A nanobody against a bacterial N-acetyltransferase

The surface this nanobody covers on its target, a bacterial N-acetyltransferase, runs across several strands and their neighboring loops, with helical residues at the edge. Nothing here has been tested at the bench: the structures and all changes in binding are a model's predictions.

Target sequence: MAENYELIDNKERHQYEFHVEKYTPRIEYIKSINGEIFLTHTEVPAGLGGRGIGSQLVEKTLQDIERQQLRLVPLCPFIAGYIHKHPEWRRIVLRGVHV

Starting nanobody: QVQLVESGGGSVQAGGSLRLSCAASGNTFNIAVYGWFRQAPGKEREGVAALDRSRGSTYYADSVKGRFTVSLDNAKNTVYLQMNSLKPEDTALYYCAAFVVERNPRTGRRTQSEYWGQGTQVTVSA

Residues are numbered sequentially along each chain, without an antibody numbering scheme. Each design is made from and compared with the incumbent, the best design so far.

What does F99L do in the binder's CDR3? Predicted binding is sharply reduced. Phe99 lies against the target's Ile30, Ser32 and Phe38, whereas the leucine variant cannot be placed reliably on the target. Leucine is also hydrophobic, so the site probably needs the size or flat shape of the ring.

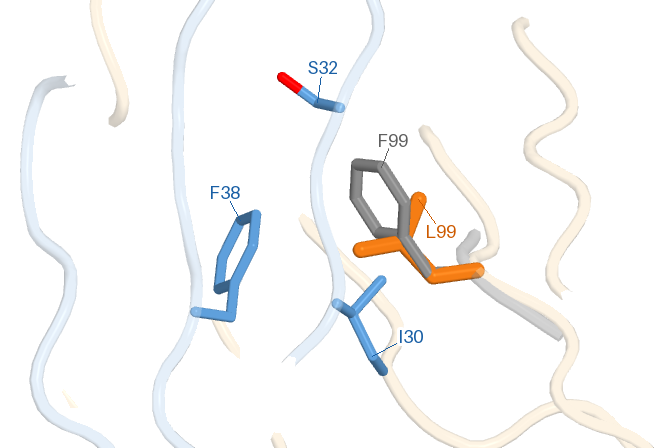
F99L beside the target's Ile30, Ser32 and Phe38, with the old side chain gray, the new one orange and target residues blue. Throughout, dashed lines are the polar contacts of just the one model drawn; the text goes by what most predictions agree on, which may be fewer bonds.

How does T107D, also in CDR3, compare? Predicted binding is essentially unchanged, and the starting design remains the incumbent. Threonine and aspartate both hydrogen-bond to the target's Arg13 through their backbone, which may be why the side chain matters little.

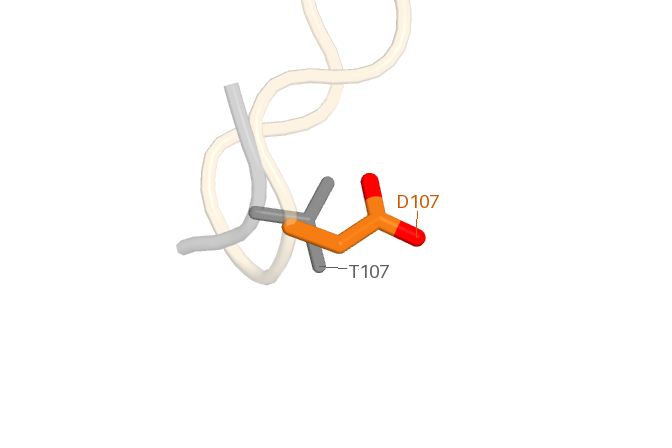
T107D, with no target residue near enough to draw.

What follows from the CDR3 mutations G108Y/R110W/E114M? The design ranks far worse and yields no trustworthy complex. In the incumbent, Gly108 only grazes the target's Arg13, but Arg110 forms a salt bridge with Glu28 and hydrogen bonds with Glu12 and His14. The binder's Glu114 rests on the target's Ser32 and Ile33, bonding to the latter's backbone. Losing these polar side chains could be costly, though no single mutation can be blamed.

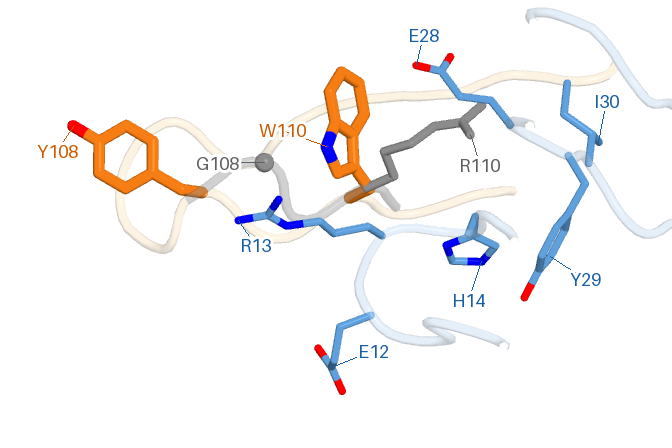
R110W and G108Y laid onto the earlier pose, near the target's Glu12, Arg13, His14 and Glu28.

What about S57D in CDR2? It is computed to be favorable, and this design becomes the incumbent. Ser57 hardly reaches the target's Leu75 and Pro77, while aspartate packs against Pro77, a helical residue. The closer fit may be the reason, as no salt bridge appears.

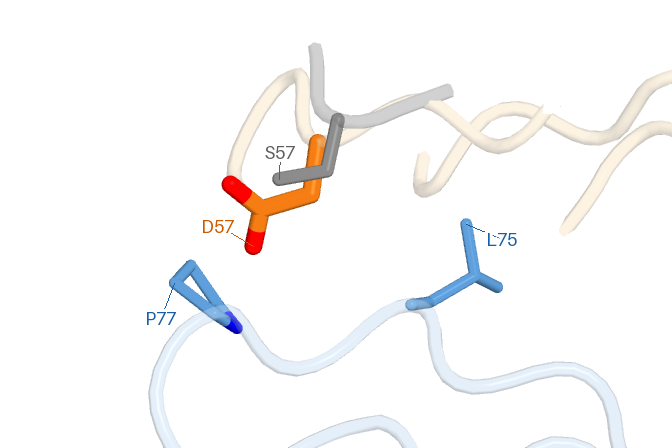
S57D next to the target's Leu75 and Pro77.

How does R110F fare in CDR3? It underperforms badly in silico. Phenylalanine keeps contact with the target's His14 but loses arginine's salt bridge to Glu28 and its bonds to Glu12 and His14. Elsewhere, the binder's Val33 and Phe99 come away from the target's Ile30, and Thr107 loses its bond to Arg13. A positive charge at 110 seems to hold a wider stretch of the interface in place.

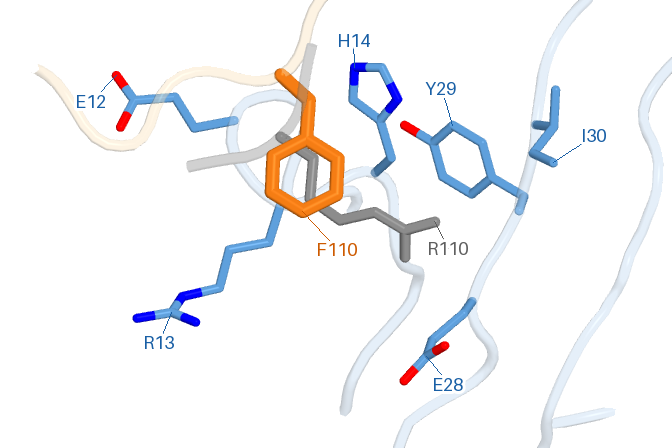
R110F among the target's Glu12, Arg13, His14 and Glu28.

What is the effect of Y59T in CDR2? Predicted binding is improved, and the mutation is carried forward. Tyrosine spans the target's Val73, Pro74, Val93 and Leu94; threonine keeps the first two and adds Leu75. The binder's Asp52 now meets Leu75 too, and its Arg55 trades a hydrogen bond with His41 for bonds to the backbone of Thr40 and Leu75. The smaller side chain plausibly lets CDR2 settle closer.

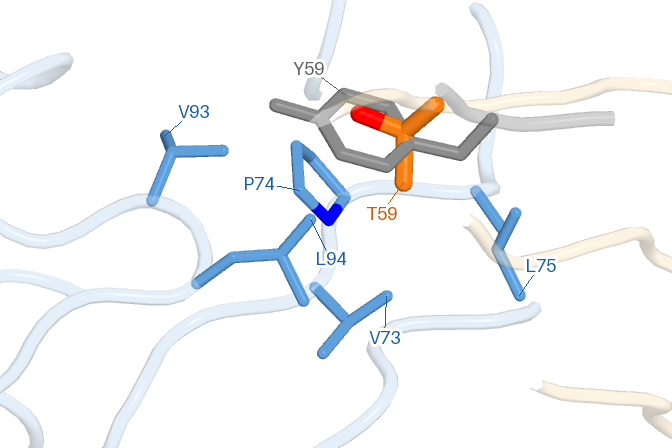
Y59T with the target's Val73, Pro74, Leu75, Val93 and Leu94.

What comes of A32S/D52L/R110K, one mutation in each CDR? The design ranks better and takes over as incumbent with all three. Binder position 32 only brushes the target's Ile30, before and after. Leu52 packs against the target's Thr40 as well as Leu75, a nonpolar neighbor that should suit it better than it suits aspartate. Lys110 preserves the salt bridge to Glu28 and the backbone bond to Glu12, though not the bond to His14.

Nearby, the binder's Asp57 shifts from Pro77 to Leu75, while Thr59 leaves Leu75, reaches Leu94 and bonds to the backbone of Pro74. Leu52 is a tempting explanation for the gain, but the credit belongs to the set.

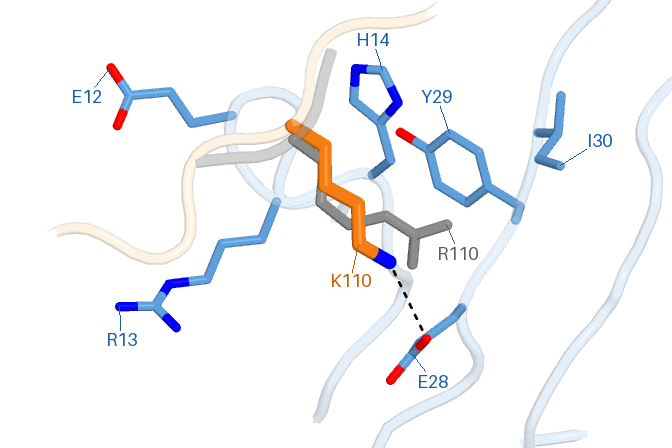
R110K beside the target's Glu12, Arg13, His14 and Glu28.

Does E114Q in CDR3 make a difference? Predicted binding stays about level, so the incumbent stands. Glutamine keeps glutamate's contacts with the target's Ser32 and Ile33 and adds a hydrogen bond to the backbone of Lys31. The binder's Arg45 and Lys110 gain bonds too, yet none of this brings a clear benefit. The negative charge appears dispensable.

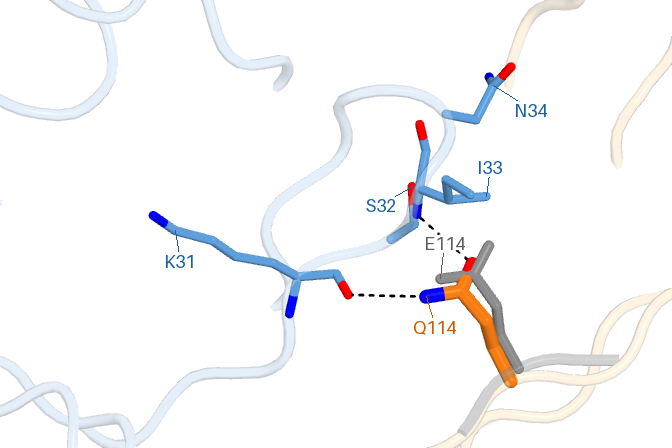
E114Q alongside the target's Lys31, Ser32, Ile33 and Asn34.

Where does A50M/F99M/R109Q land? It is computed to be strongly unfavorable. In CDR2, Met50 adds the target's Val73 to alanine's contacts with Phe38 and Leu75. In CDR3, Met99 keeps Ile30 and Phe38 but loses Ser32, and Gln109 packs against Glu12, which arginine only skims in the incumbent. The binder's Thr59 and Tyr60 gain bonds to the target's His98, but Leu52 and Asp57 leave Leu75, and Phe37 leaves Glu36. Crowding at 50 or the missing ring at 99 could be responsible; this design cannot separate them.

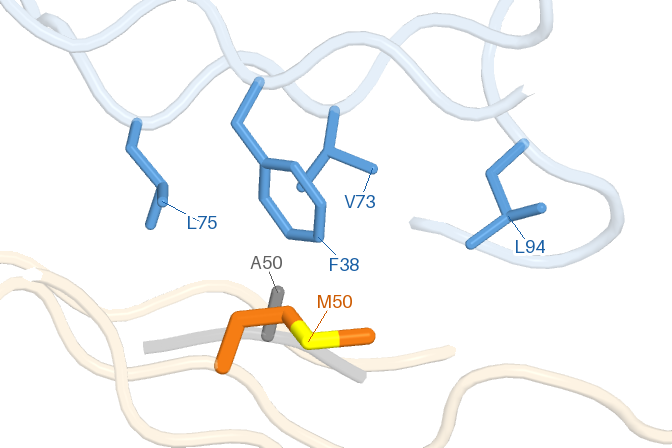
A50M near the target's Phe38, Val73, Leu75 and Leu94.

What happens with G108T in CDR3? The design ranks about the same and is not kept. Glycine has only slight contact with the target's Glu12 and Arg13. Threonine hydrogen-bonds to Arg13, but the binder's Thr107 loses its own bond to that residue, so the two effects may cancel.

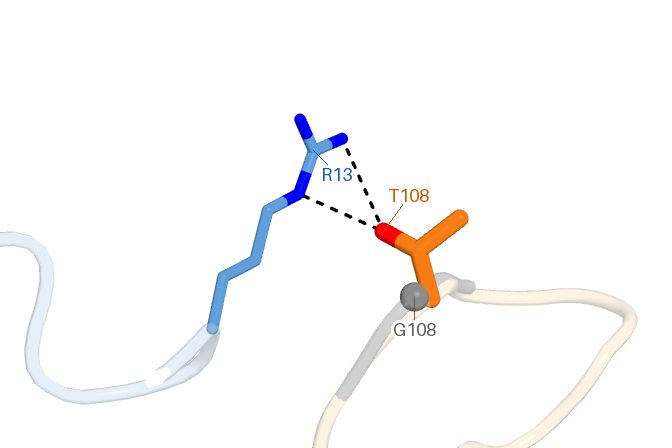
G108T next to the target's Arg13.

How does D57S/F99R/R109D perform? Predicted binding is greatly reduced, and no dependable pose emerges. The mutations undo the earlier gain at binder position 57, put an acid at 109 near the target's Glu12, and replace Phe99 with a charged residue beside the target's Ile30 and Phe38. The last looks most damaging, given the result for F99L, but that is an inference.

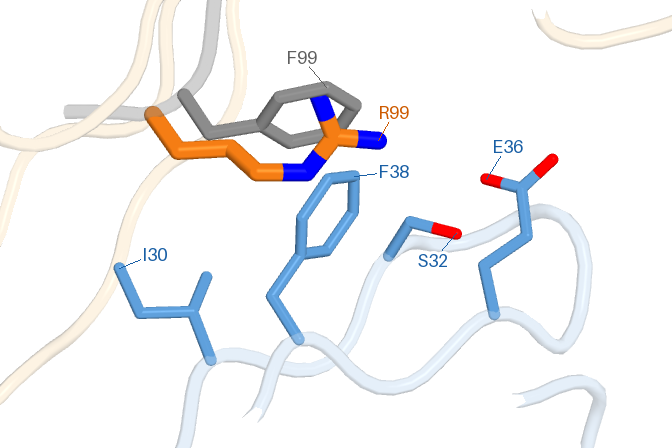
F99R with the target's Ile30, Ser32, Glu36 and Phe38.

And G108E, in CDR3? The effect is computed to be neutral, leaving the incumbent in place. Glutamate lies against the target's Arg13 more fully than glycine does, but forms no salt bridge despite the opposite charges. The binder's Thr107 again gives up its bond to Arg13.

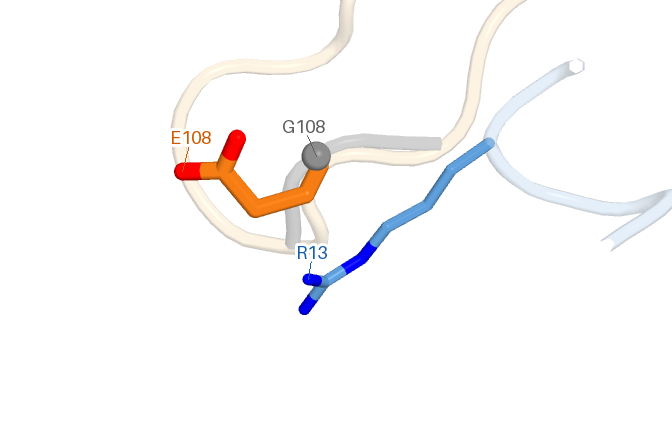
G108E beside the target's Arg13.

What does Q112S change in CDR3? Predicted binding barely moves, and the incumbent stays. Gln112 hydrogen-bonds to the target's His14 and the backbone of Lys31, while the shorter serine scarcely reaches either. The binder's Phe99 also loses contact with Ile30, and Lys110 gains a backbone bond to His14. The contacts do not readily explain why these losses cost so little.

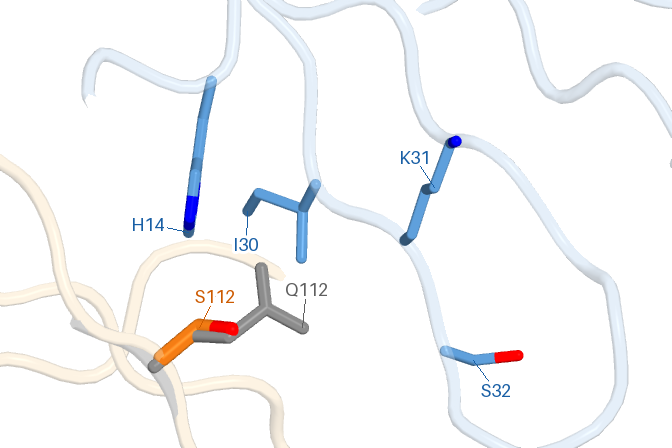
Q112S near the target's His14, Ile30, Lys31 and Ser32.

How does V33R in CDR1 turn out? It ranks much worse, and the model cannot settle on a bound arrangement. Val33 sits against the target's Phe38 and Leu75. A long, charged arginine is probably both too large and too polar for this hydrophobic spot.

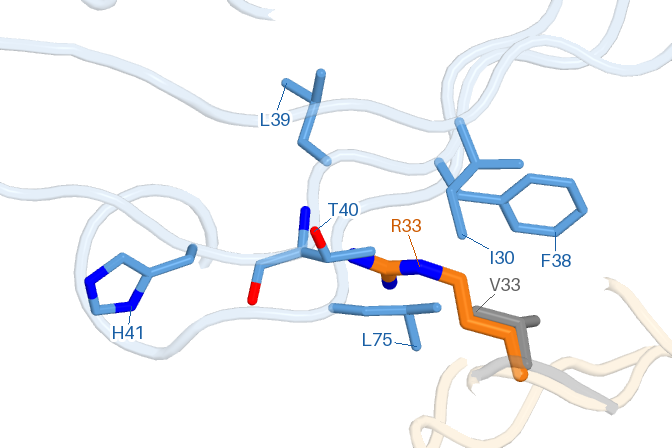
V33R laid onto the earlier pose, among the target's Ile30, Phe38, Thr40 and Leu75.

What is the result of R109N in CDR3? It performs on a par with the incumbent in silico and is not adopted. Asparagine packs against the target's Glu12. Arg109 forms a salt bridge there in the starting design but hardly makes contact in the incumbent, so its charge is presumably easy to spare.

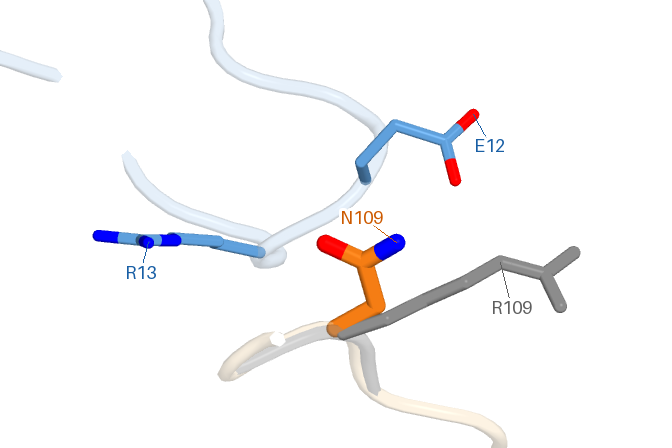
R109N beside the target's Glu12 and Arg13.

What does G108R do in CDR3? Predicted binding is about unchanged, and the incumbent holds. Arginine packs against the target's Arg13, which glycine only grazes, and the binder's Thr107 loses its bond to it once more. Since neutral, negative and positive replacements all fare alike, position 108 probably lies at a tolerant rim.

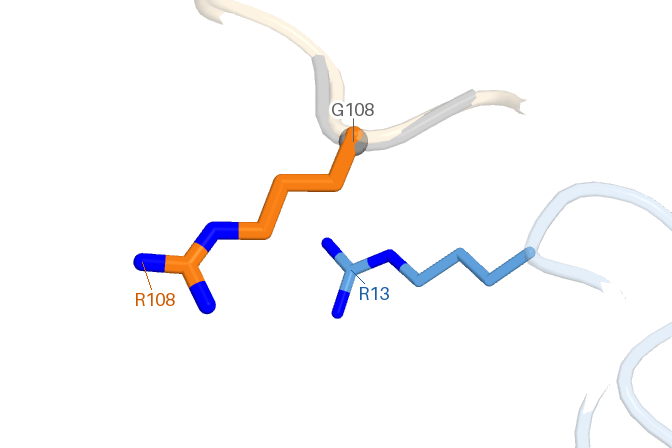
G108R next to the target's Arg13.

The best design overall carries A32S/D52L/S57D/Y59T/R110K. It ranks far better than the starting nanobody, and its interface is predicted with confidence.

Final nanobody: QVQLVESGGGSVQAGGSLRLSCAASGNTFNISVYGWFRQAPGKEREGVAALLRSRGDTTYADSVKGRFTVSLDNAKNTVYLQMNSLKPEDTALYYCAAFVVERNPRTGRKTQSEYWGQGTQVTVSA

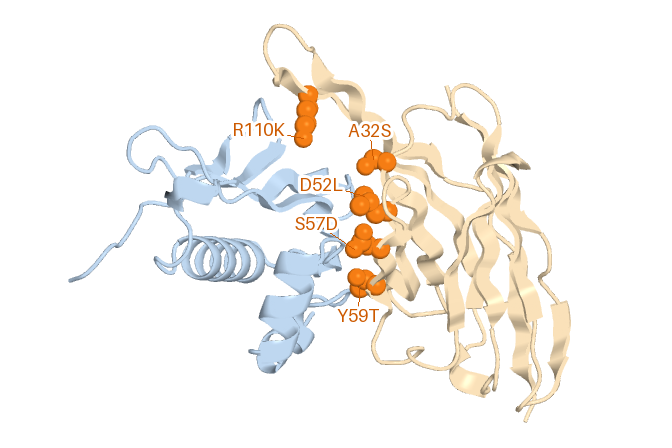
The whole final complex, with the target pale blue, the binder pale orange and side chains that differ from the start as orange spheres.

The predictions favor a binder that covers the target's hydrophobic Ile30, Phe38 and Leu75 with closely fitting side chains: an aromatic ring at binder position 99, a compact valine at 33 and, less certainly, a small residue at 50. In CDR2 they favor threonine over tyrosine at 59, against the target's Val73 and Pro74, and aspartate over serine at 57. Leucine at 52 fits beside the target's Thr40 and Leu75, though it is tested only in combination. Binder position 110 calls for a positive side chain, arginine or lysine, to pair with the target's Glu28.

Binder positions 107, 108, 109, 112 and 114 accept the single mutations tried with little predicted change, even when hydrogen bonds come or go. The changes to avoid, by these predictions, are giving up the ring at 99, putting a bulky charge at 33, and exchanging the positive charge at 110 for an aromatic side chain.